Engineer: The target is a spore coat protein from Clostridia, and the site is awkward: greasy side chains lie beside acidic and polar ones on a mostly helical surface. A binder must bury the first without stranding the second. Ours is a nanobody, a single antibody domain that binds mainly through three loops, CDR1 to CDR3.
Target sequence: MSQQLSQKDLLYLTDHLDIEKQQVQMFTESANQCSDPQCKRMFQDIANMHQRHFDTLSKHISSGRMMS
Starting binder sequence: QVQLQESGGGLVQPGGSLRLSCAASGRISSNYKASWFRQAPGKEREFVAVAMWSGGDTFYADSVQGRFTVSRDDAKNTVYLQMNSLKPEDTAVYYCAIFDRDYYGRLSEYWGQGTQVTVSS

Modelled complex:
């Protein structure tokens, strides 16, 4: 029994993917702007967390294949 | 408010190619996502492809992986689905959809009327 991605599923998944990608970008930039090593590390760790969330969500869009 | 119109469908032999177009009119945010779904007779509508706005990310259903490419032409406010190596099982009505978050933060979905694709030997 195969589950197909519904339009409502896609609506919410793509909304959250967009949010997670924005958070990765924002925290990466914050890390780059920090001079304090602990601050840089903290922001990079948060950016990495959002990247993991992005990856998890994208797997639900059938294969999760990305074309760059 | 947003109107979508698909075109480019038709009859094609197995192994053939088609390019579908989806022209959008009306106001769309810069963060919208453009998607293609399809529905064969007697079946549920199924996901085909999605193009994220930011960063150029695209995602595809397993059944079309490597054969279909979704893209955008921002100058024409148009989304495309290039379909290569077409198979009879790709026969369906193809729908364009726009997913958007409006000015008030509400999630909206807009749908076109569909264009028929028939792959027949």
């Amino acid at each position: 029994m195969s589950q197909q991605l519904s339009q409502k599923d896609l609506l919410y998944l793509t909304d959250h993917l967009d949010i997670e990608k924005q958070q990765v970008q924002m925290f990466t930039e914050s890390a780059n702007q920090c001079s304090d090593p602990q601050c840089k590390r903290m922001f990079q760790d948060i950016a990495n967390m959002h990247q993991r969330h992005f990856d998890t969500l994208s797997k639900h869009i059938s294969s999760g294949r990305m074309m760059s | 408010q947003v109107q979508l119109q698909e075109s480019g469908g038709g009859l094609v032999q197995p192994g053939g190619s088609l390019r579908l177009s989806c022209a959008a009119s009306g106001r769309i945010s810069s963060n919208y996502k453009a998607s293609w779904f399809r529905q064969a007779p007697g079946k549920e509508r199924e996901f085909v492809a999605v193009a994220m706005w930011s960063g150029g990310d695209t995602f595809y259903a397993d059944s079309v992986q490597g054969r279909f490419t979704v893209s955008r032409d921002d100058a024409k406010n148009t989304v495309y689905l290039q379909m290569n190596s077409l198979k009879p099982e790709d026969t369906a009505v193809y729908y364009c959809a726009i997913f958007d978050r409006d000015y008030y933060g509400r999630l909206s979905e807009y749908w076109g009327q569909g264009t028929q694709v028939t792959v027949s030997s």

Analyst: On the target, the greasy part includes Leu10, Leu11, Leu17 and Ile61. Asp15 and Asp18 supply negative charge, Lys21 a positive one, and Gln7, Thr14 and Ser58 are polar. Numbering simply counts along each chain. Every pose here, and every change in binding, is a computer model's estimate from predicted interfaces, not a laboratory measurement.

Engineer: Take the variant Asn31Asp/Ser54His/Phe59Glu, with one mutation in CDR1 and two in CDR2. The starting design has no pose reliable enough to say what the old residues touch. Should I expect it to boost binding?

Analyst: No, the prediction is a decline, so the starting design stays the current lead. The new residues have no trustworthy contacts either. One plausible factor is that Asn31Asp and Phe59Glu add negative charge to a binder facing an acidic site, but the three mutations can't be separated.

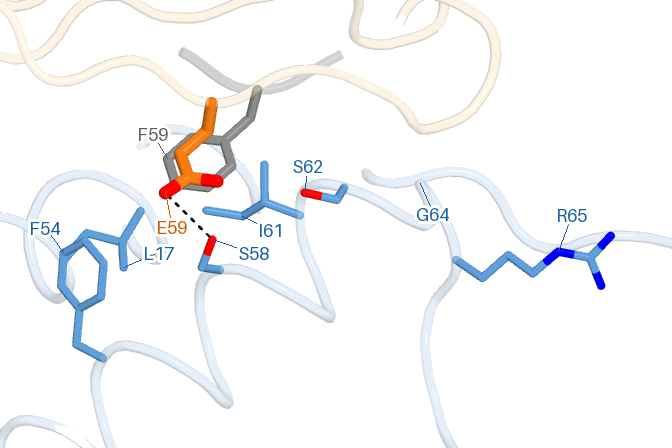
Close-up of Phe59Glu, with the old side chain gray, the new one orange and target residues including Leu17, Phe54, Ser58 and Ile61 in blue. Throughout, dashed lines are the polar contacts of just the one model drawn; some don't hold up in repeat predictions, and the text doesn't count them.

Engineer: Now Trp53Gly/Phe59Ile, both in CDR2, again with no reliable contacts for the old residues. Is binding to the target tightened or loosened?

Analyst: Tightened, according to the model, and this variant becomes the current lead. Ile59 now packs against the target's Ser58 and Ile61, while Gly53 only grazes Asp18. Isoleucine is greasy and more compact than phenylalanine, which may suit this spot, though the glycine could share the credit.

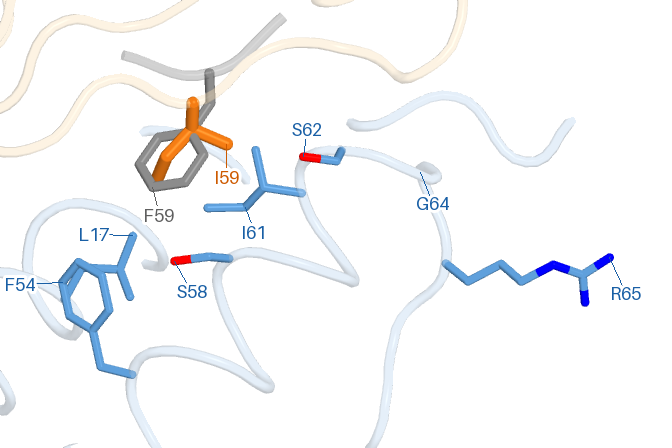
Close-up of Phe59Ile, with target residues including Leu17, Phe54, Ser58 and Ile61.

Engineer: In CDR3, Phe99 packs against the target's Leu10 and Leu11. Does Phe99Leu leave binding unchanged?

Analyst: No, predicted binding goes up, and because this mutation is alone, it earns the credit. The variant is the new current lead. Leu99 keeps only Leu11, but elsewhere Lys33 gains a salt bridge with the target's Asp15, and the backbone of Ser54 gains a hydrogen bond to Asp18. Leu107 loses its packing on Leu11. Perhaps the smaller leucine lets the rest of the binder settle better.

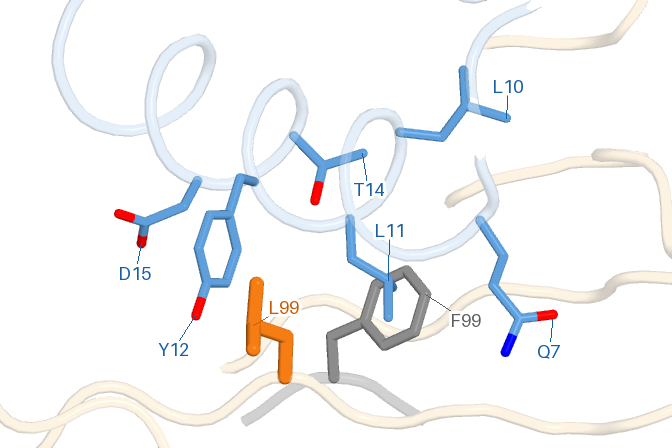
Close-up of Phe99Leu, with target residues including Leu10, Leu11, Tyr12 and Asp15.

Engineer: Consider Lys33Arg/Ser54Asp/Leu107Ser, one mutation per CDR. Lys33 packs on the target's Thr14, Asp15 and Asp18 and forms salt bridges with both acids. Ser54 has its backbone bond to Asp18, packs on Lys21 and hydrogen-bonds to Gln22. Leu107 packs on Tyr12 and Asp15. Should this variant bind worse than the current lead?

Analyst: Yes, worse by prediction, so the lead stands. Arg33 keeps both salt bridges and adds a hydrogen bond to Thr14, but Asp54 holds no steady contact and Ser107 merely brushes Leu11. Serine is probably too small and polar to replace leucine's packing, though the variant doesn't isolate that loss.

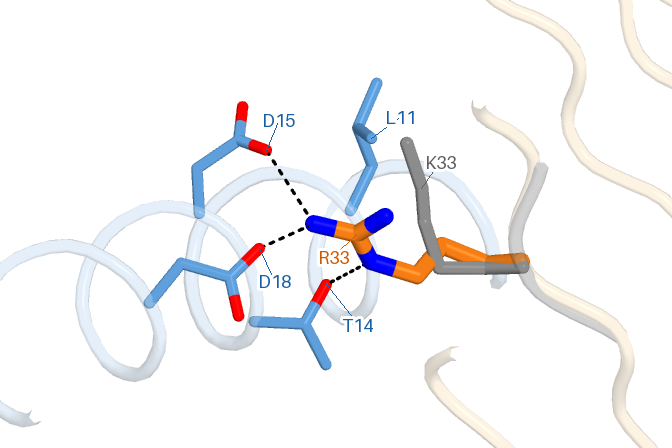
Close-up of Lys33Arg, with the old binder laid onto the new pose and the target's Leu11, Thr14, Asp15 and Asp18 drawn.

Engineer: What about Leu107Pro by itself in CDR3, where leucine packs on the target's Tyr12 and Asp15? Should I expect a boost?

Analyst: No, a decline is expected, and the current lead is kept. Pro107 still packs on Tyr12 but no longer on Asp15, and Ser54 loses its contacts with Asp18, Lys21 and Gln22. Proline is smaller than leucine and stiffens the backbone, which may be what disturbs this arrangement.

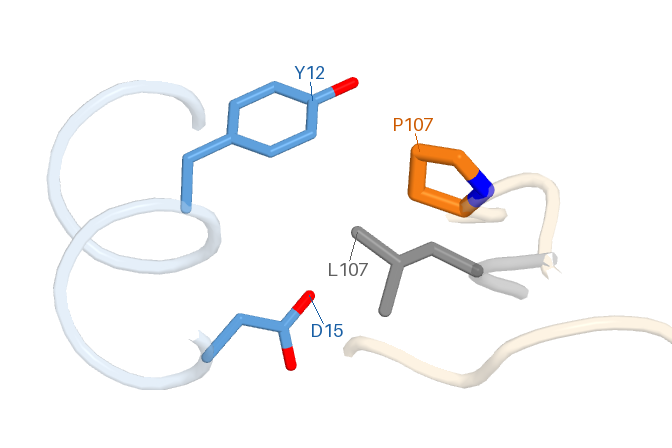
Close-up of Leu107Pro, with the target's Tyr12 and Asp15.

Engineer: Met52Leu/Glu109Asp pairs CDR2 with CDR3. Met52 packs on the target's Thr14, Leu17 and Asp18; Glu109 packs on Leu11 and has a salt bridge with Lys8. Tighter or looser?

Analyst: Seemingly neither; the model puts it level with the current lead, which stays. Leu52 keeps Thr14 and Leu17 and swaps Asp18 for Phe54. Asp109 keeps Leu11 but loses the salt bridge, and Ile59 drops its packing on Ile61. Leucine resembles methionine in size and greasiness, so a small net effect is reasonable.

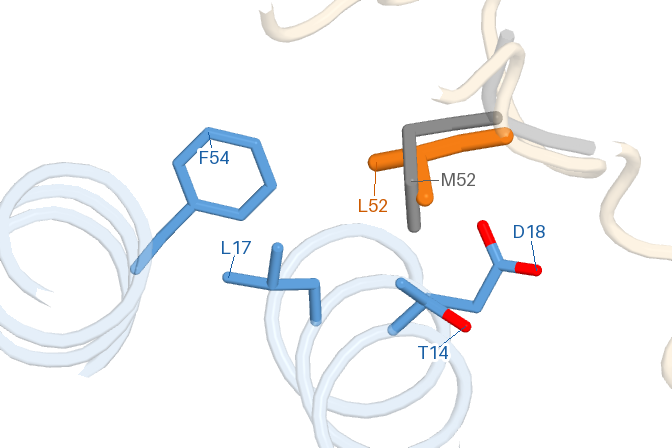
Close-up of Met52Leu, with the target's Thr14, Leu17, Asp18 and Phe54.

Engineer: Next, Ser54Pro/Arg101Tyr. In the current lead, Ser54 bonds to the target's Asp18 through its backbone, packs on Lys21 and hydrogen-bonds to Gln22, while Arg101 in CDR3 has a salt bridge with Asp15. Does binding stay the same?

Analyst: No, it goes down in the prediction, and the lead is unchanged. Pro54 has no steady contact, whereas Tyr101 still packs on and hydrogen-bonds to Asp15. Proline lacks serine's hydroxyl group, which may contribute, but the two mutations arrive together.

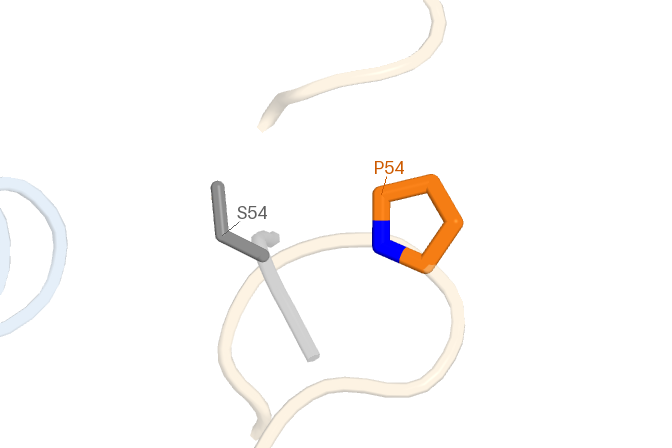
Close-up of Ser54Pro, with the old binder laid onto the new pose and no target residue near enough to be drawn.

Engineer: Ile59 packs on the target's Leu17, Ser58 and Ile61, and Leu99 on Leu11. We are deciding which designs to keep, so should Ile59Met/Leu99Ser bind worse than the current lead?

Analyst: Yes, far worse by prediction, so the lead remains. The model no longer gives a reliable pose, leaving no new contacts to read. Serine is a poor stand-in for leucine against a greasy neighbor, but methionine is still greasy, and its share of the damage is unknown.

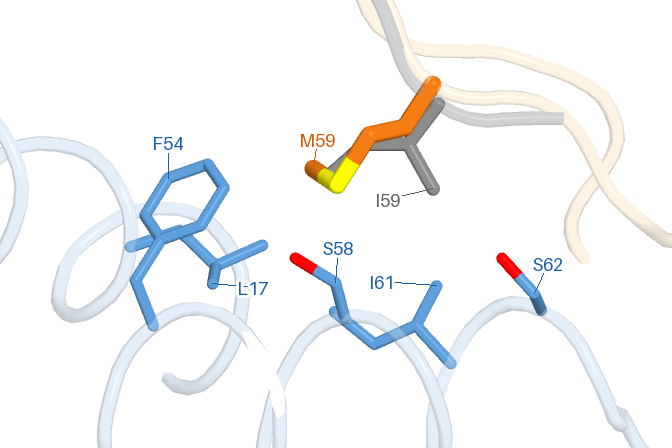
Close-up of Ile59Met, with target residues including Leu17, Phe54, Ser58 and Ile61.

Engineer: Ile59Gln/Arg101Tyr changes that same isoleucine, along with the arginine that has a salt bridge to the target's Asp15. Is a boost likely?

Analyst: No, a large decline is predicted, and the lead holds. Again there is no dependable pose. Glutamine is polar where isoleucine was meeting Leu17 and Ile61, a likely mismatch, although the tyrosine may also contribute.

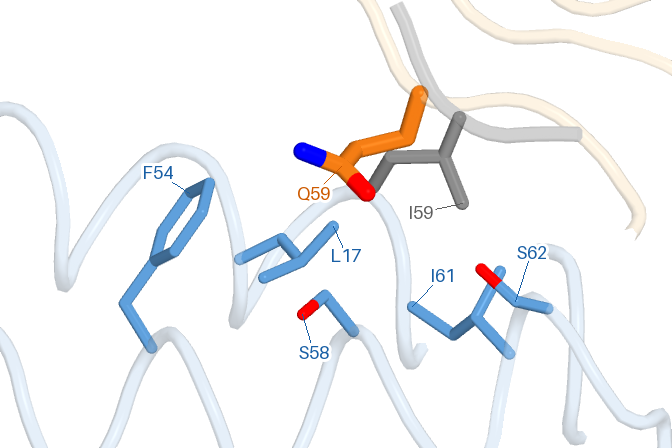
Close-up of Ile59Gln, with target residues including Leu17, Phe54, Ser58 and Ile61.

Engineer: In Val50Thr/Leu107Phe, Val50 of CDR2 packs on the target's Thr14, and Leu107 of CDR3 on Tyr12 and Asp15. Is binding tightened or loosened?

Analyst: Loosened, on the model's estimate, so the current lead stays. Oddly, both new residues keep the old partners; the listed loss is Ser54's packing on Lys21. That hardly explains the result, and neither mutation can be singled out.

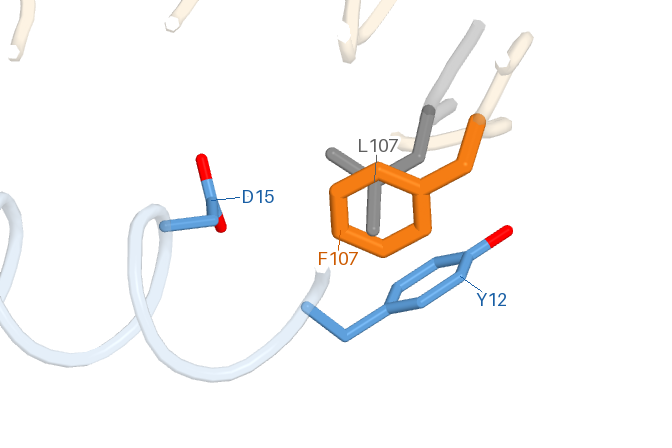
Close-up of Leu107Phe, with the target's Tyr12 and Asp15.

Engineer: Met52Ala/Ser54Asn sits entirely in CDR2. Met52 packs on the target's Thr14, Leu17 and Asp18, and Ser54 has its contacts with Asp18, Lys21 and Gln22. Does this leave binding unchanged?

Analyst: No, predicted binding drops sharply, and the lead is retained. No reliable pose survives. Alanine is much shorter than methionine and probably can't fill the same space, but the asparagine came with it.

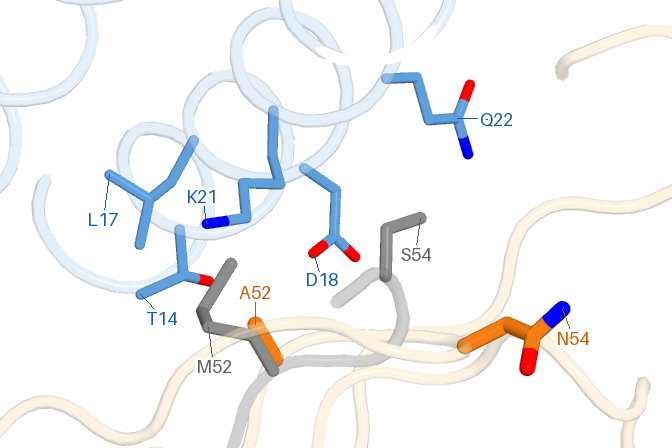
Close-up of Ser54Asn and Met52Ala, with the target's Thr14, Leu17, Asp18, Lys21 and Gln22.

Engineer: Asp100 in CDR3 has no steady contact with the target. Should the Asp100Glu variant bind worse than the current lead?

Analyst: No, about the same by prediction, so the lead doesn't change. Glu100 has no steady contact either. The charge is kept and the side chain is only slightly longer, which fits a neutral result.

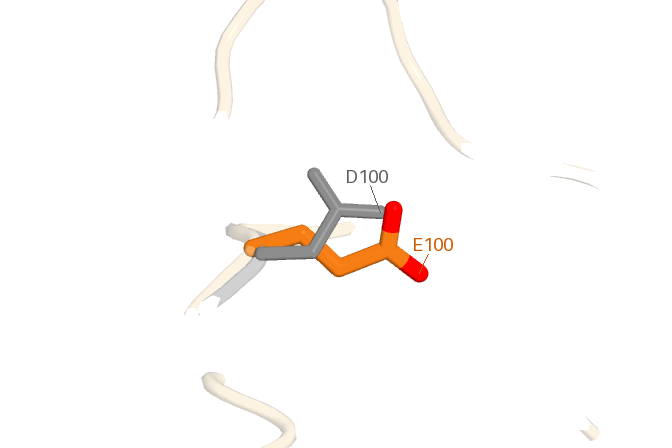
Close-up of Asp100Glu, with no target residue near enough to be drawn.

Engineer: Asn31Leu/Lys33Leu puts two greasy residues in CDR1. Asn31 only grazes the target's Asp18 and Gln22, while Lys33 packs on Thr14, Asp15 and Asp18 with salt bridges to both acids. Should I expect a gain?

Analyst: No, a decline is predicted, and the current lead is kept. The pose shifts: Leu33 packs on Leu10 and Thr14, Leu31 has no steady contact, and Tyr32 picks up Leu11 and Asp15. Leucine carries no charge to answer the two acids, which probably costs more than the new packing returns.

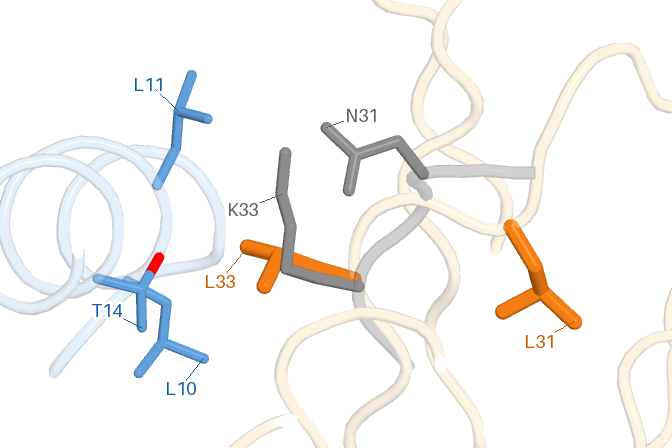
Close-up of Lys33Leu and Asn31Leu, with the old binder laid onto the new pose and the target's Leu10, Leu11 and Thr14 drawn.

Engineer: Asn31Lys/Arg106Asp/Leu107Pro spans CDR1 and CDR3. Asn31 grazes the target's Asp18 and Gln22, Arg106 touches nothing steadily, and Leu107 packs on Tyr12 and Asp15. Tighter or looser?

Analyst: Tighter, by prediction, and this becomes the current lead. The pose shifts, and Pro107 now packs on Leu11. Lys31 and Asp106 have no steady contacts. Framework residues, outside the loops, gain some: Phe37 on Ser6 and Glu44 on Gln4. Lys33 loses packing on both acids, and Ser54 its bond to Asp18. Leu107Pro looked unfavorable alone, so its effect seems to depend on its surroundings; the contacts don't show which mutation helps.

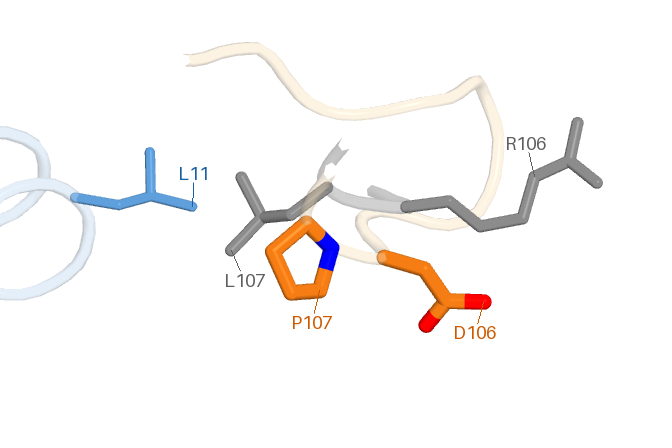
Close-up of Leu107Pro and Arg106Asp, with the old binder laid onto the new pose and the target's Leu11 drawn.

Engineer: In this lead, Asp57 of CDR2 packs on the target's Lys21 and Phe54 and has a salt bridge with Lys21. Ile59 packs on Ile61, and Glu109 on Gln7. Does Asp57Trp/Ile59Tyr/Glu109Val leave binding unchanged?

Analyst: No, it goes down by a wide margin in the prediction, so the lead stands. The pose is no longer reliable. Tryptophan can't replace aspartate's charge opposite Lys21, one likely cost among three inseparable changes.

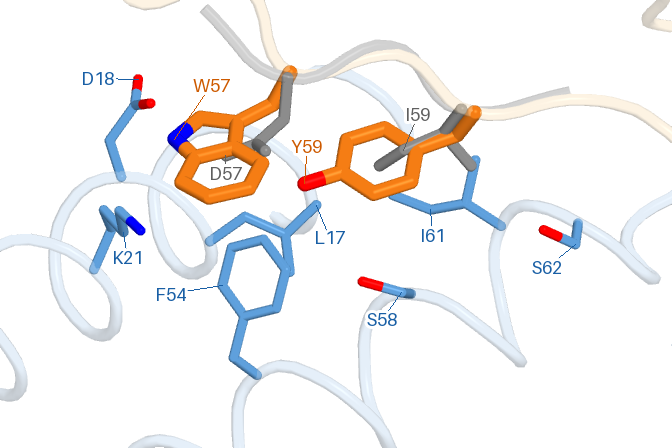
Close-up of Ile59Tyr and Asp57Trp, with target residues including Lys21, Phe54, Ser58 and Ile61.

Engineer: Arg101 now packs on the target's Leu11 and keeps its salt bridge with Asp15. Should Arg101Asn alone bind worse than the current lead?

Analyst: No, about the same is expected, and the lead is kept. Asn101 gives up the salt bridge but hydrogen-bonds to Asp15. Around Gln7, Ala97 gains packing while Ser35 and Glu109 lose contacts. A polar link to Asp15 may be enough here.

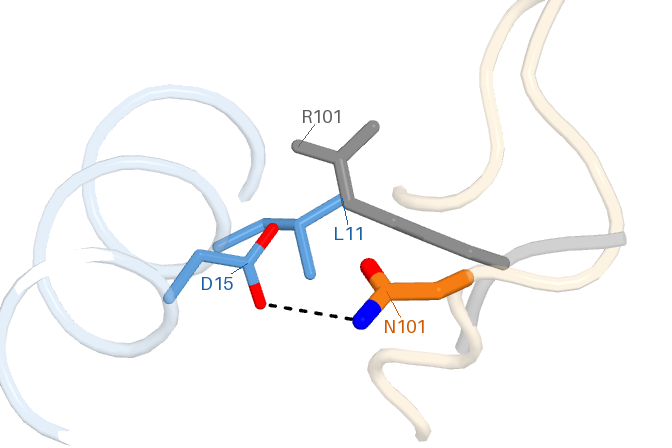
Close-up of Arg101Asn, with the target's Leu11 and Asp15.

Engineer: Ala97Val/Glu109Asp makes two small changes in CDR3. Ala97 barely meets the target's Gln7, and Glu109 packs on it. Is a boost likely?

Analyst: Yes, a boost is predicted, and this variant becomes the current lead. Yet Val97 and Asp109 meet Gln7 much as before, and Ser35 loses its hydrogen bond there. The contacts don't explain the gain or divide it between the two.

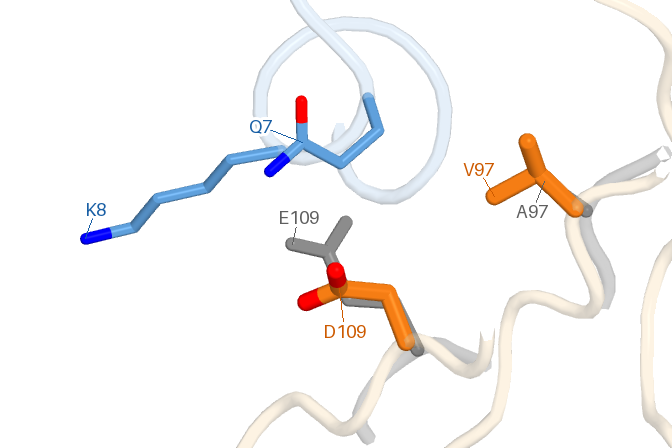
Close-up of Glu109Asp and Ala97Val, with the target's Gln7 and Lys8.

Engineer: Where does that leave the design?

Analyst: This last lead is the overall best, predicted to bind far better than the start, with moderate confidence in its interface. It carries Asn31Lys, Trp53Gly, Phe59Ile, Ala97Val, Phe99Leu, Arg106Asp, Leu107Pro and Glu109Asp.
Final binder sequence: QVQLQESGGGLVQPGGSLRLSCAASGRISSKYKASWFRQAPGKEREFVAVAMGSGGDTIYADSVQGRFTVSRDDAKNTVYLQMNSLKPEDTAVYYCVILDRDYYGDPSDYWGQGTQVTVSS

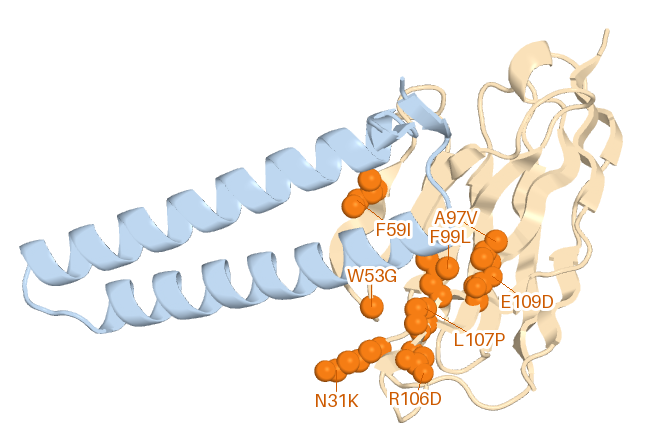
The whole final complex, with the target pale blue, the binder pale orange and the side chains that differ from the start shown as orange spheres.

Engineer: So what does this target want from a binder?

Analyst: The predictions favor compact, greasy side chains over the leucines and Ile61. Leu99 has the clearest support; Ile59 is favored too, since every replacement tried there fares far worse, though always alongside another mutation. Position 52 wants a greasy side chain of some length: leucine is tolerated, while alanine appears in a failing pair.

Charge should be matched. Lys33 faces Asp15 and Asp18, and Asp57 faces Lys21; losing either charge goes with weaker predicted binding, again in combinations. Arg101 is more flexible, since asparagine alone does as well. Ser54 is best left alone: every variant changing it falls short, though never in isolation. Position 107 depends on context, with proline unfavorable alone but present in the best design.

What to avoid, then, is polar side chains against the greasy patch, extra negative charge facing the acids, and judging any mutation apart from its partners.